Student: The target is an Initiator Rep protein domain-containing protein, and the site mixes nonpolar side chains with charged groups and loop backbone. How does a binder cover the oily parts without stranding polar groups away from water?

Target: MLQSPSSKLYQPKILQLHIINNAVYINNVKVVSEHSRMRLKIFHILLDQFLQDFKNGLPPEKYKFFDINQLAELLGIDSTTQNLEQKVRRPLNKMQQTIRESLSNELGIECNDVIESIGWPGYTGRDYGYRLNPFILSLSVAKPECTPCLSI

Starting minibinder: NEEDEEFEQAARRNARAYLEMYREYDVPVTDEVIRRYVEYFGRRYGVPPEIYERQFRIYKRIFQ

This is the structural model for those sequences.
């Protein structure tokens, strides 16, 4: 068997994340529009923390998760007067869905955890949080190129 | 054999893609980072546990 599909399934796929003109791209697919102001604000909060944890040399499992109260605070949303489910969680979940659909439709990549979440819906005794997935994302500051990588 | 060579070349491509960010920011890659990376992908893609050690050794060799 010279070419086994199972051997390719044993290798991780690293997604290249980059920001161009205030829009978010993954593998050259726009996944968050520059016009989606709330989604961009949330995304940049997650990205700033991802970079801070990365630069501090944390192992990937230790990268910080935010709950919706922490996100609301950073967004300037008053949790005592506003519905955090509507103002924070819904935009975040819509962004997760949009990213997943964009990768599937444009690249045929099935990935639902670019924004990783932990905890079980409806279980109040567990941690519940969100972060950019440090196991699958690589941030590139270079211009996006059609060349997938440097020659080995 | 050809399957082993293809496996190792794919692992090298993925390790180098991942390394780009670490190299740009001069962040060291520790054994713990590599082990968690291998275990995460192992669970995500249904990789047999006997493959984890092979993947770990390849990534460690490339990161050093």
């Amino acid at each position: 068997m010279l070419q086994s599909p199972s051997s390719k399934l044993y290798q991780p796929k690293i997604l290249q994340l980059h920001i161009i003109n205030n829009a978010v791209y993954i593998n050259n697919v726009k996944v968050v529009s520059e016009h989606s102001r709330m989604r961009l604000k949330i995304f940049h909060i997650l990205l700033d923390q991802f970079l801070q944890d990365f630069k501090n040399g944390l192992p990937p499992e230790k990268y910080k998760f935010f709950d919706i109260n922490q996100l609301a605070e950073l967004l300037g949303i008053d949790s005592t007067t506003q519905n955090l489910e509507q103002k924070v969680r819904r935009p975040l979940n819509k962004m997760q869905q949009t990213i997943r659909e964009s990768l599937s439709n444009e690249l045929g990549i099935e990935c639902n955890d670019v924004i990783e979440s932990i905890g079980w819906p409806g279980y109040t005794g567990r941690d519940y949080g969100y972060r950019l997935n440090p196991f699958i994302l690589s941030l590139s500051v270079a211009k996006p190129e059609c060349t997938p990588c440097l020659s080995i | 054999n050809e399957e082993d060579e293809e496996f190792e070349q794919a692992a090298r491509r993925n390790a180098r893609a991942y390394l780009e960010m670490y190299r740009e920011y001069d962040v060291p890659v520790t054994d713990e980072v590599i082990r968690r990376y291998v275990e995460y992908f192992g669970r995500r893609y249904g990789v047999p546990p006997e493959i984890y050690e092979r993947q770990f050794r390849i990534y460690k060799r490339i990161f050093q």

Tutor: Its 64 residues form three helices, whose side chains have to match that surface in both shape and chemistry. All structures here are modelled, and the effects on binding are predicted from them, not measured. Each variant is compared with the template, meaning the best design so far.

Student: What does Y22I+Y40M do?

Tutor: Predicted binding is reduced. In the template, binder Tyr22 rests against target Phe54, while binder Tyr40 hydrogen-bonds to target Asp113 and Asn133 and lies against Phe135 and Ile136. Both rings are removed, and methionine has no hydroxyl to make those bonds. That may be the cost, but the variant cannot be placed reliably, so its contacts are unknown.

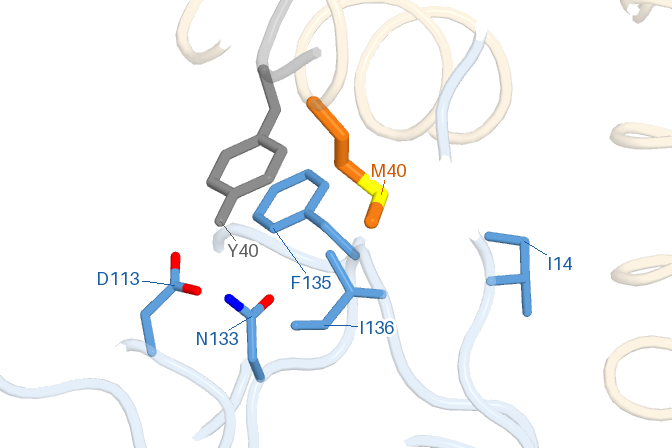
Y40M is overlaid on the template's pose near target Asp113, Asn133 and Phe135, with the old side chain gray, the new one orange and target residues blue. In every panel, a dashed line is a polar contact in that particular model; the description keeps to bonds found in a majority of the models.

Student: And F7L+A11Q, on the first helix?

Tutor: It underperforms in silico. Binder Phe7 leans on target Gln11, and the backbone of binder Ala11 hydrogen-bonds to that same residue. Leucine offers less surface and glutamine needs more room, so either could disturb the fit, though no dependable pose confirms this.

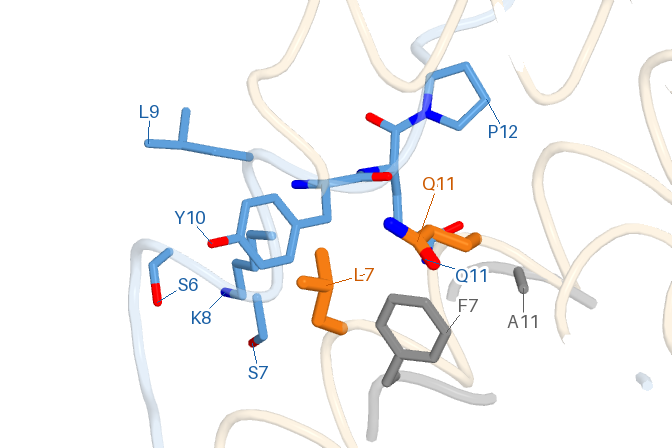
F7L+A11Q is overlaid on the template's pose beside target Tyr10, Gln11 and Pro12.

Student: How does Y25M+F41E fare?

Tutor: It is predicted to bind more weakly. Binder Tyr25 covers target Phe54 and Lys55, and binder Phe41 sits among target Pro12, Phe135 and Ile136. The new arrangement is uncertain, but burying a carboxylate among nonpolar groups is generally costly, and losing the tyrosine ring may add to that.

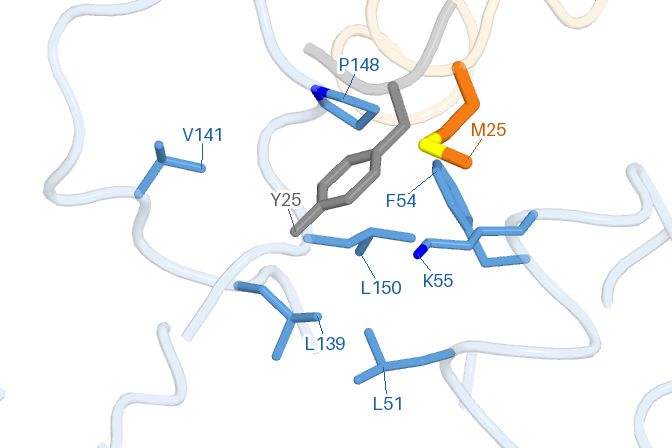
Y25M is shown with target Leu51, Phe54, Lys55 and Leu139.

Student: What about V33E+R44E, on the second helix?

Tutor: This pair reduces predicted binding. Binder Val33 touches target Pro60, and binder Arg44 forms a salt bridge with target Asp113. Glutamates would put charge beside the proline and turn an attraction into repulsion. That is inferred from the template, since the variant has no trustworthy pose.

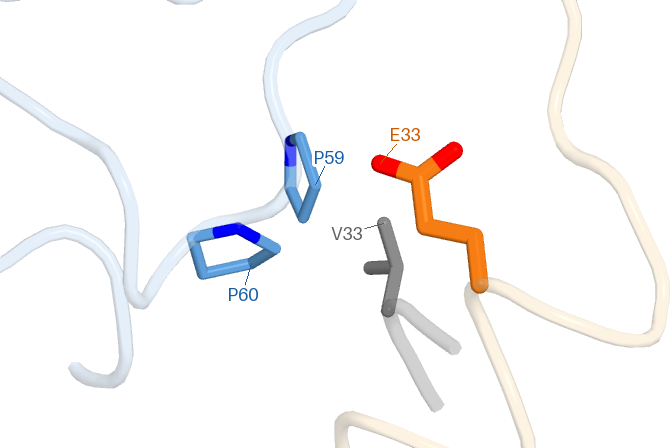
V33E is shown beside target Pro59 and Pro60.

Student: What happens with R16W+M21I?

Tutor: The variant underperforms in silico, and its placement is unresolved. Binder Arg16 has no consistent partner, whereas binder Met21 nestles among target Phe50, Phe54, Ser138 and Leu139. Branched isoleucine may fit there less well than flexible methionine, although the tryptophan could also be responsible.

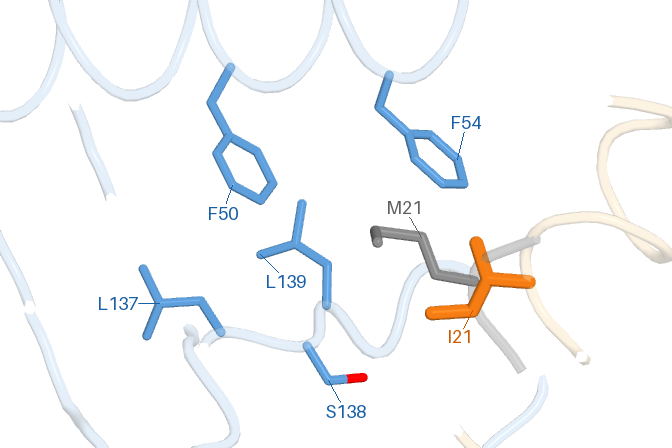
M21I is shown among target Phe50, Phe54, Ser138 and Leu139.

Student: And A17I+V47I?

Tutor: Predicted binding is greatly improved, and both substitutions enter the template. Binder Ile17 keeps alanine's contact with target Ile14 and adds a backbone hydrogen bond to target Ser138. Binder Ile47 only grazes target Tyr10 and Gln11, where valine sits against Tyr10.

The binder also shifts: its Asn14 gains a bond to the backbone of target Ile14, while its Tyr40 loses the bond to target Asn133. Extra nonpolar bulk at position 17 may seat the helix better, but the two substitutions cannot be separated.

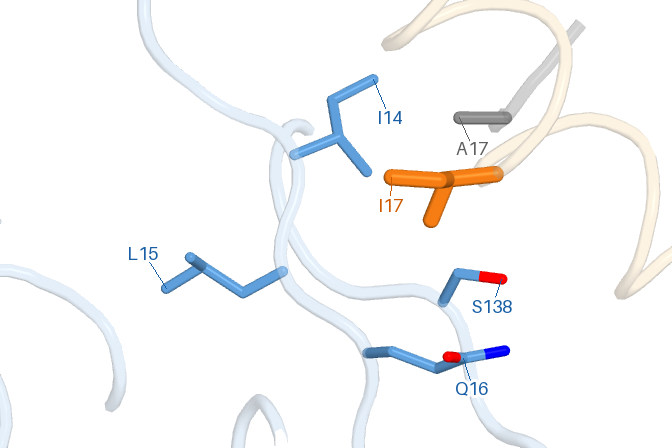
A17I is shown with target Ile14, Gln16 and Ser138.

Student: What comes of A11Q+Y18W?

Tutor: It is predicted to bind much more weakly. Binder Tyr18 lies against target Ile14, but tryptophan gives that up and merely brushes target Ser138. Binder position 11 makes only glancing contact before and after. The larger ring may not fit the space that tyrosine occupies.

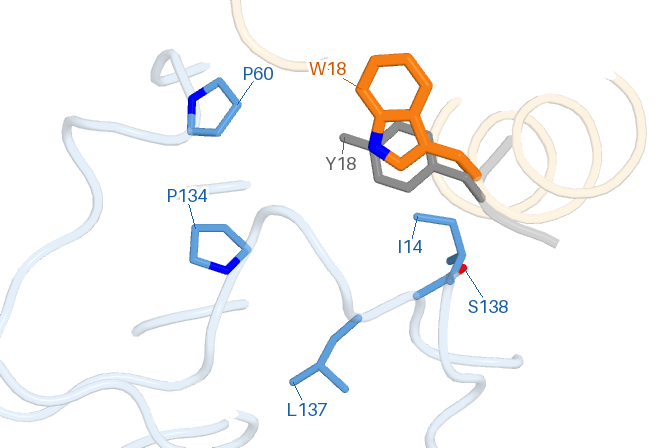
Y18W is shown near target Ile14, Leu137 and Ser138.

Student: How about E24F+F41M?

Tutor: This one outperforms the template in silico and replaces it. Binder Glu24 only skims target Leu139, Ser140 and Val141, whereas phenylalanine settles onto Val141, plausibly a better nonpolar match. Binder Met41 touches target Pro12 and Ile14 lightly, in place of phenylalanine's firmer contact with Pro12 and Phe135. Unlike the earlier glutamate, it keeps that position nonpolar. Binder Tyr18 also gains a hydrogen bond to the backbone of target Phe135.

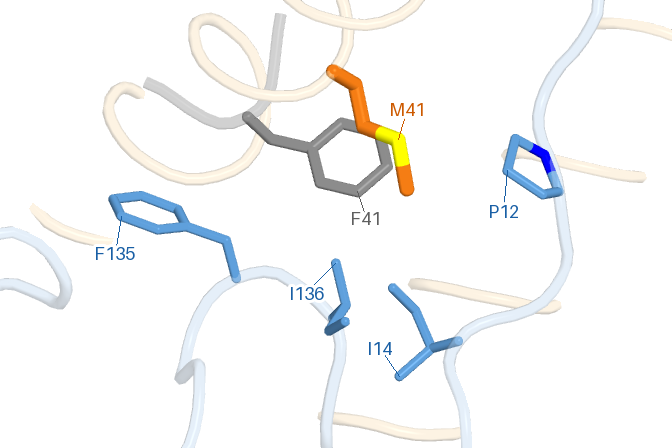
F41M is shown with target Pro12, Ile14, Phe135 and Ile136.

Student: What does E20R+P48S give?

Tutor: Reduced predicted binding. At binder position 20, arginine grazes target Gln16 and Val141 just as glutamate does. Binder Ser48 loses proline's faint contact with target Leu9. Removing proline may loosen the binder's loop, but these small contact changes explain little.

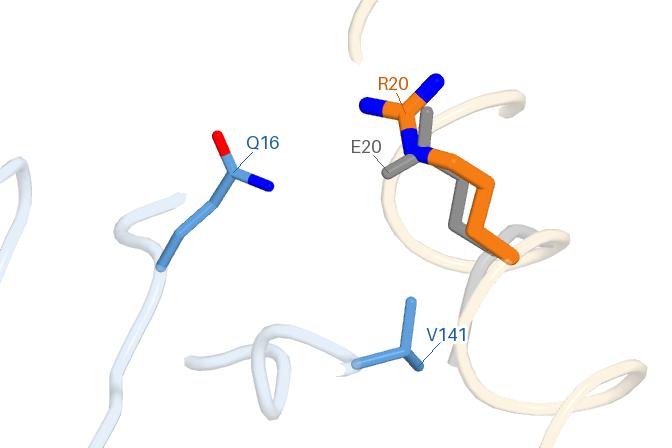
E20R is shown near target Gln16 and Val141.

Student: And V33I+I51R?

Tutor: The variant is predicted to bind more tightly, so both are carried forward. Binder Ile33 rests on target Pro59, where valine meets Pro60, keeping a hydrocarbon against the prolines. Binder Arg51 gives up isoleucine's contact with target Leu9 and finds no lasting partner. Meanwhile, binder Tyr18 gains contact with target Leu137 and a bond to the backbone of Ile136, so the benefit may be indirect.

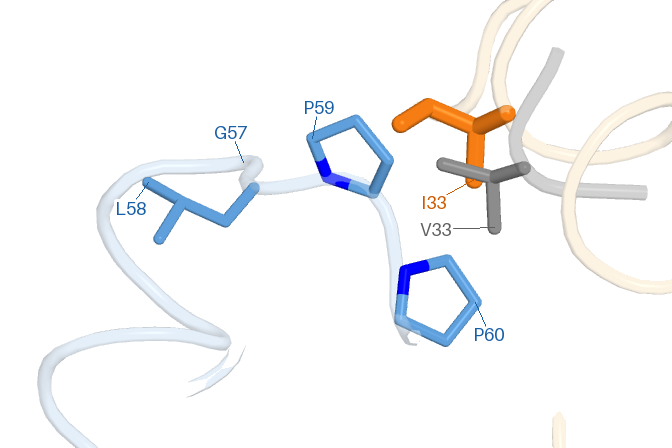
V33I is shown beside target Leu58, Pro59 and Pro60.

Student: What is the result of N14D+Q55N?

Tutor: Predicted binding is sharply reduced, and no reliable pose emerges. Binder Asn14 hydrogen-bonds to target Gln11 and the backbone of Pro12, and binder Gln55 also bonds to target Gln11. Aspartate's side chain cannot donate to a backbone carbonyl, and the shorter Asn55 may not reach its partner. Together they could undo this polar network.

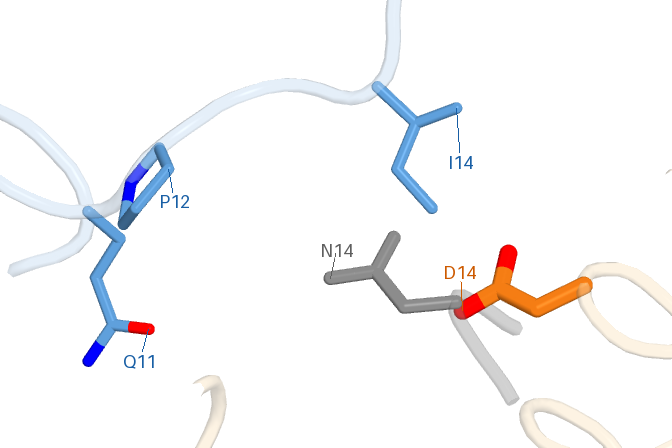
N14D is shown with target Gln11, Pro12 and Ile14.

Student: How does A10F+E20Y compare?

Tutor: It underperforms by a wide margin in silico. Binder Ala10 fits against target Gln11, while phenylalanine there makes no stable contact. Binder Tyr20 reaches target Ile152, replacing glutamate's light touch on Gln16 and Val141. The binder moves, and its Asn14 loses the bonds to target Gln11 and Pro12. The new packing apparently fails to repay that disruption.

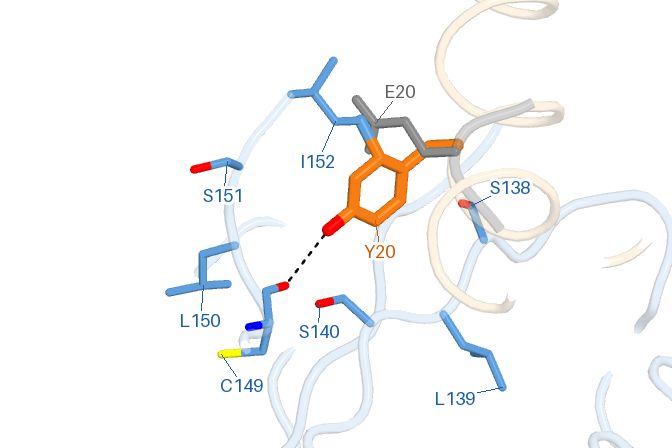
E20Y is shown near target Ser138, Leu139 and Ile152.

Student: What about I17V+E20D?

Tutor: It is predicted to bind far more weakly. Binder Val17 retains isoleucine's contacts with target Ile14 and Gln16, and makes a backbone bond to Ser138 that the current template lacks. Binder Asp20 still skims target Val141 but no longer Gln16, and binder Tyr18 loses target Leu137. Shorter side chains may fill the interface less well, but the contacts don't account for so large an effect.

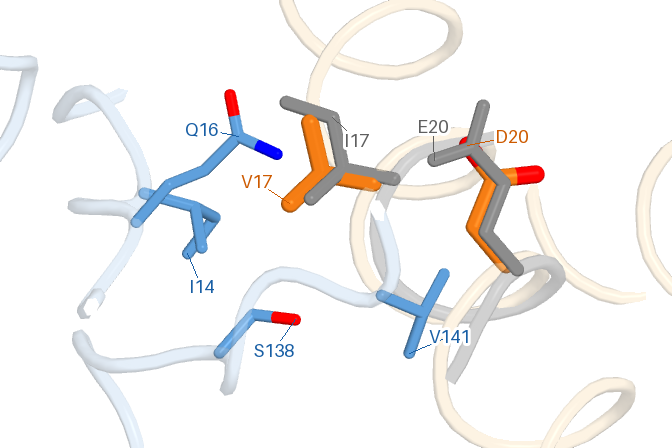
I17V+E20D is shown with target Ile14, Gln16, Ser138 and Val141.

Student: And Y25W+Y37I?

Tutor: Predicted binding is greatly reduced. Binder Tyr25 spans target Leu51, Phe54, Lys55 and Leu139, while tryptophan keeps only Phe54 and Lys55. Binder Tyr37 lies against target Pro60 and Phe135 and bonds to the latter's backbone, whereas isoleucine hardly reaches either. The pose shifts too, suggesting that nonpolar bulk alone cannot stand in for this pair of tyrosines.

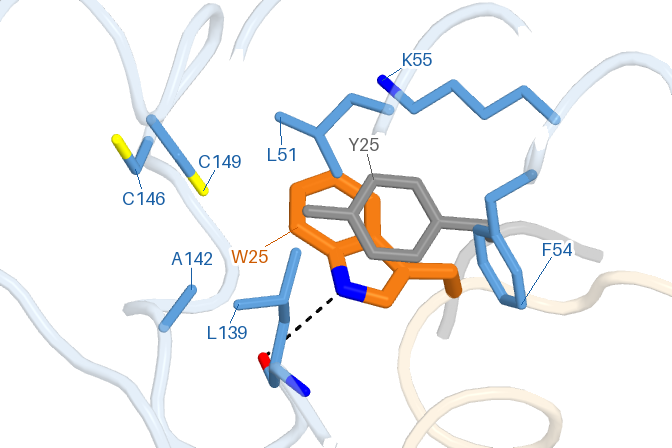
Y25W is shown among target Leu51, Phe54, Lys55 and Leu139.

Student: What follows from F7Y+G46S?

Tutor: The pair underperforms in silico. Binder Phe7 leans on target Gln11, but tyrosine meets Leu9 instead. Binder Ser46 loses glycine's slight contact with target Tyr10. The added hydroxyl may redirect the ring, or serine may strain a loop shape that glycine adopts easily.

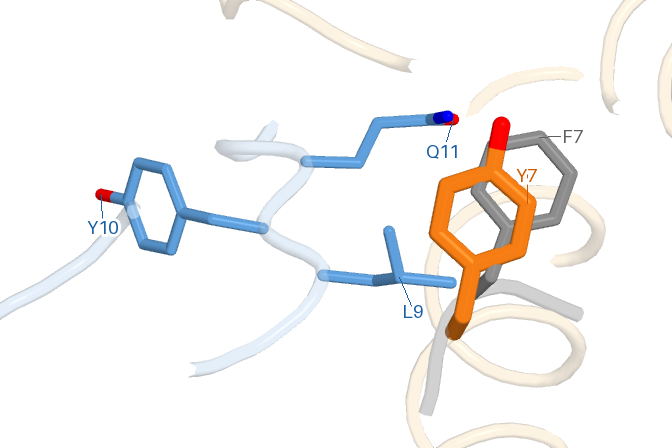
F7Y is shown beside target Leu9, Tyr10 and Gln11.

Student: How about R13E+Q55E?

Tutor: It is predicted to bind more weakly. Binder position 13 has no regular partner with either residue, and binder Glu55 loses glutamine's hydrogen bond to target Gln11. The binder repositions, and its Asn14 also lets go of target Gln11. Loss of the amide donor could explain this, as could the added negative charge.

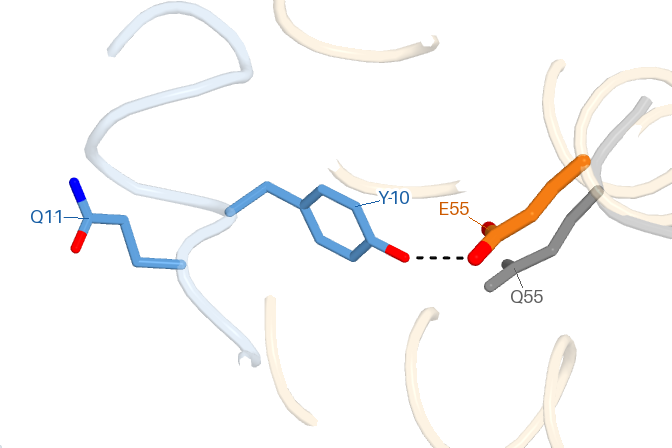
Q55E is shown near target Tyr10 and Gln11.

Student: What does Y37F+Q55Y do?

Tutor: It strongly reduces predicted binding. Binder Phe37 still touches target Phe135, but lacks tyrosine's bond to that backbone and its contact with target Pro60. Binder Tyr55 loses glutamine's bond to target Gln11. Each substitution removes a hydrogen bond, so either or both may matter.

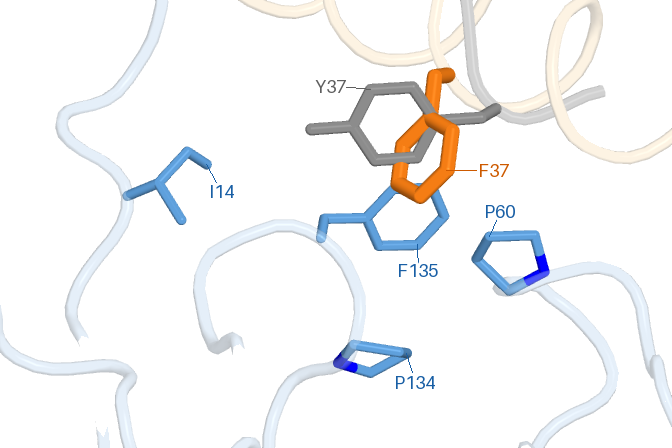
Y37F is shown with target Pro60, Pro134 and Phe135.

Student: Which design comes out best overall?

Tutor: The template carrying A17I+E24F+V33I+F41M+V47I+I51R. It is predicted to bind far more tightly than the starting design, and its interface is modelled with confidence.

Final sequence: NEEDEEFEQAARRNARIYLEMYRFYDVPVTDEIIRRYVEYMGRRYGIPPERYERQFRIYKRIFQ

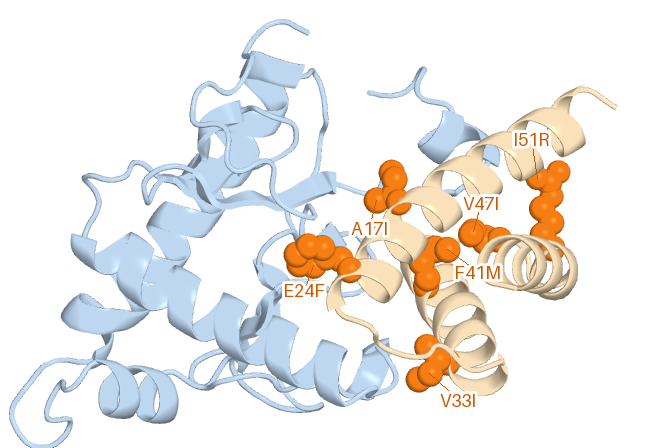
The final complex is shown with the target pale blue, the binder pale orange and the side chains that differ from the start as orange spheres.

Student: So what does this target want from a binder?

Tutor: The substitutions all come in pairs, so preferences at single positions are inferences. The predictions favor fitted nonpolar side chains: binder Ile17 on target Ile14 and Gln16, binder Met21 and Tyr25 on target Phe54 and Leu139, and binder Phe24 on target Val141. On the second helix, binder Ile33 covers target Pro59, and binder Met41 meets target Pro12 and Phe135.

They also favor hydrogen-bond donors along the target's loops. The amides of binder Asn14 and Gln55 engage target Gln11, while binder Tyr18 and Tyr37 bond to the backbone around target Phe135. A positive side chain, binder Arg44, pairs with target Asp113 and Glu116.

The predictions disfavor variants that put acids at binder positions 14, 33, 41, 44 or 55, enlarge positions 10 or 11, or shorten Ile17 and Glu20 together. The same goes for replacing the interface tyrosines at 18, 25 or 37, even with another aromatic ring.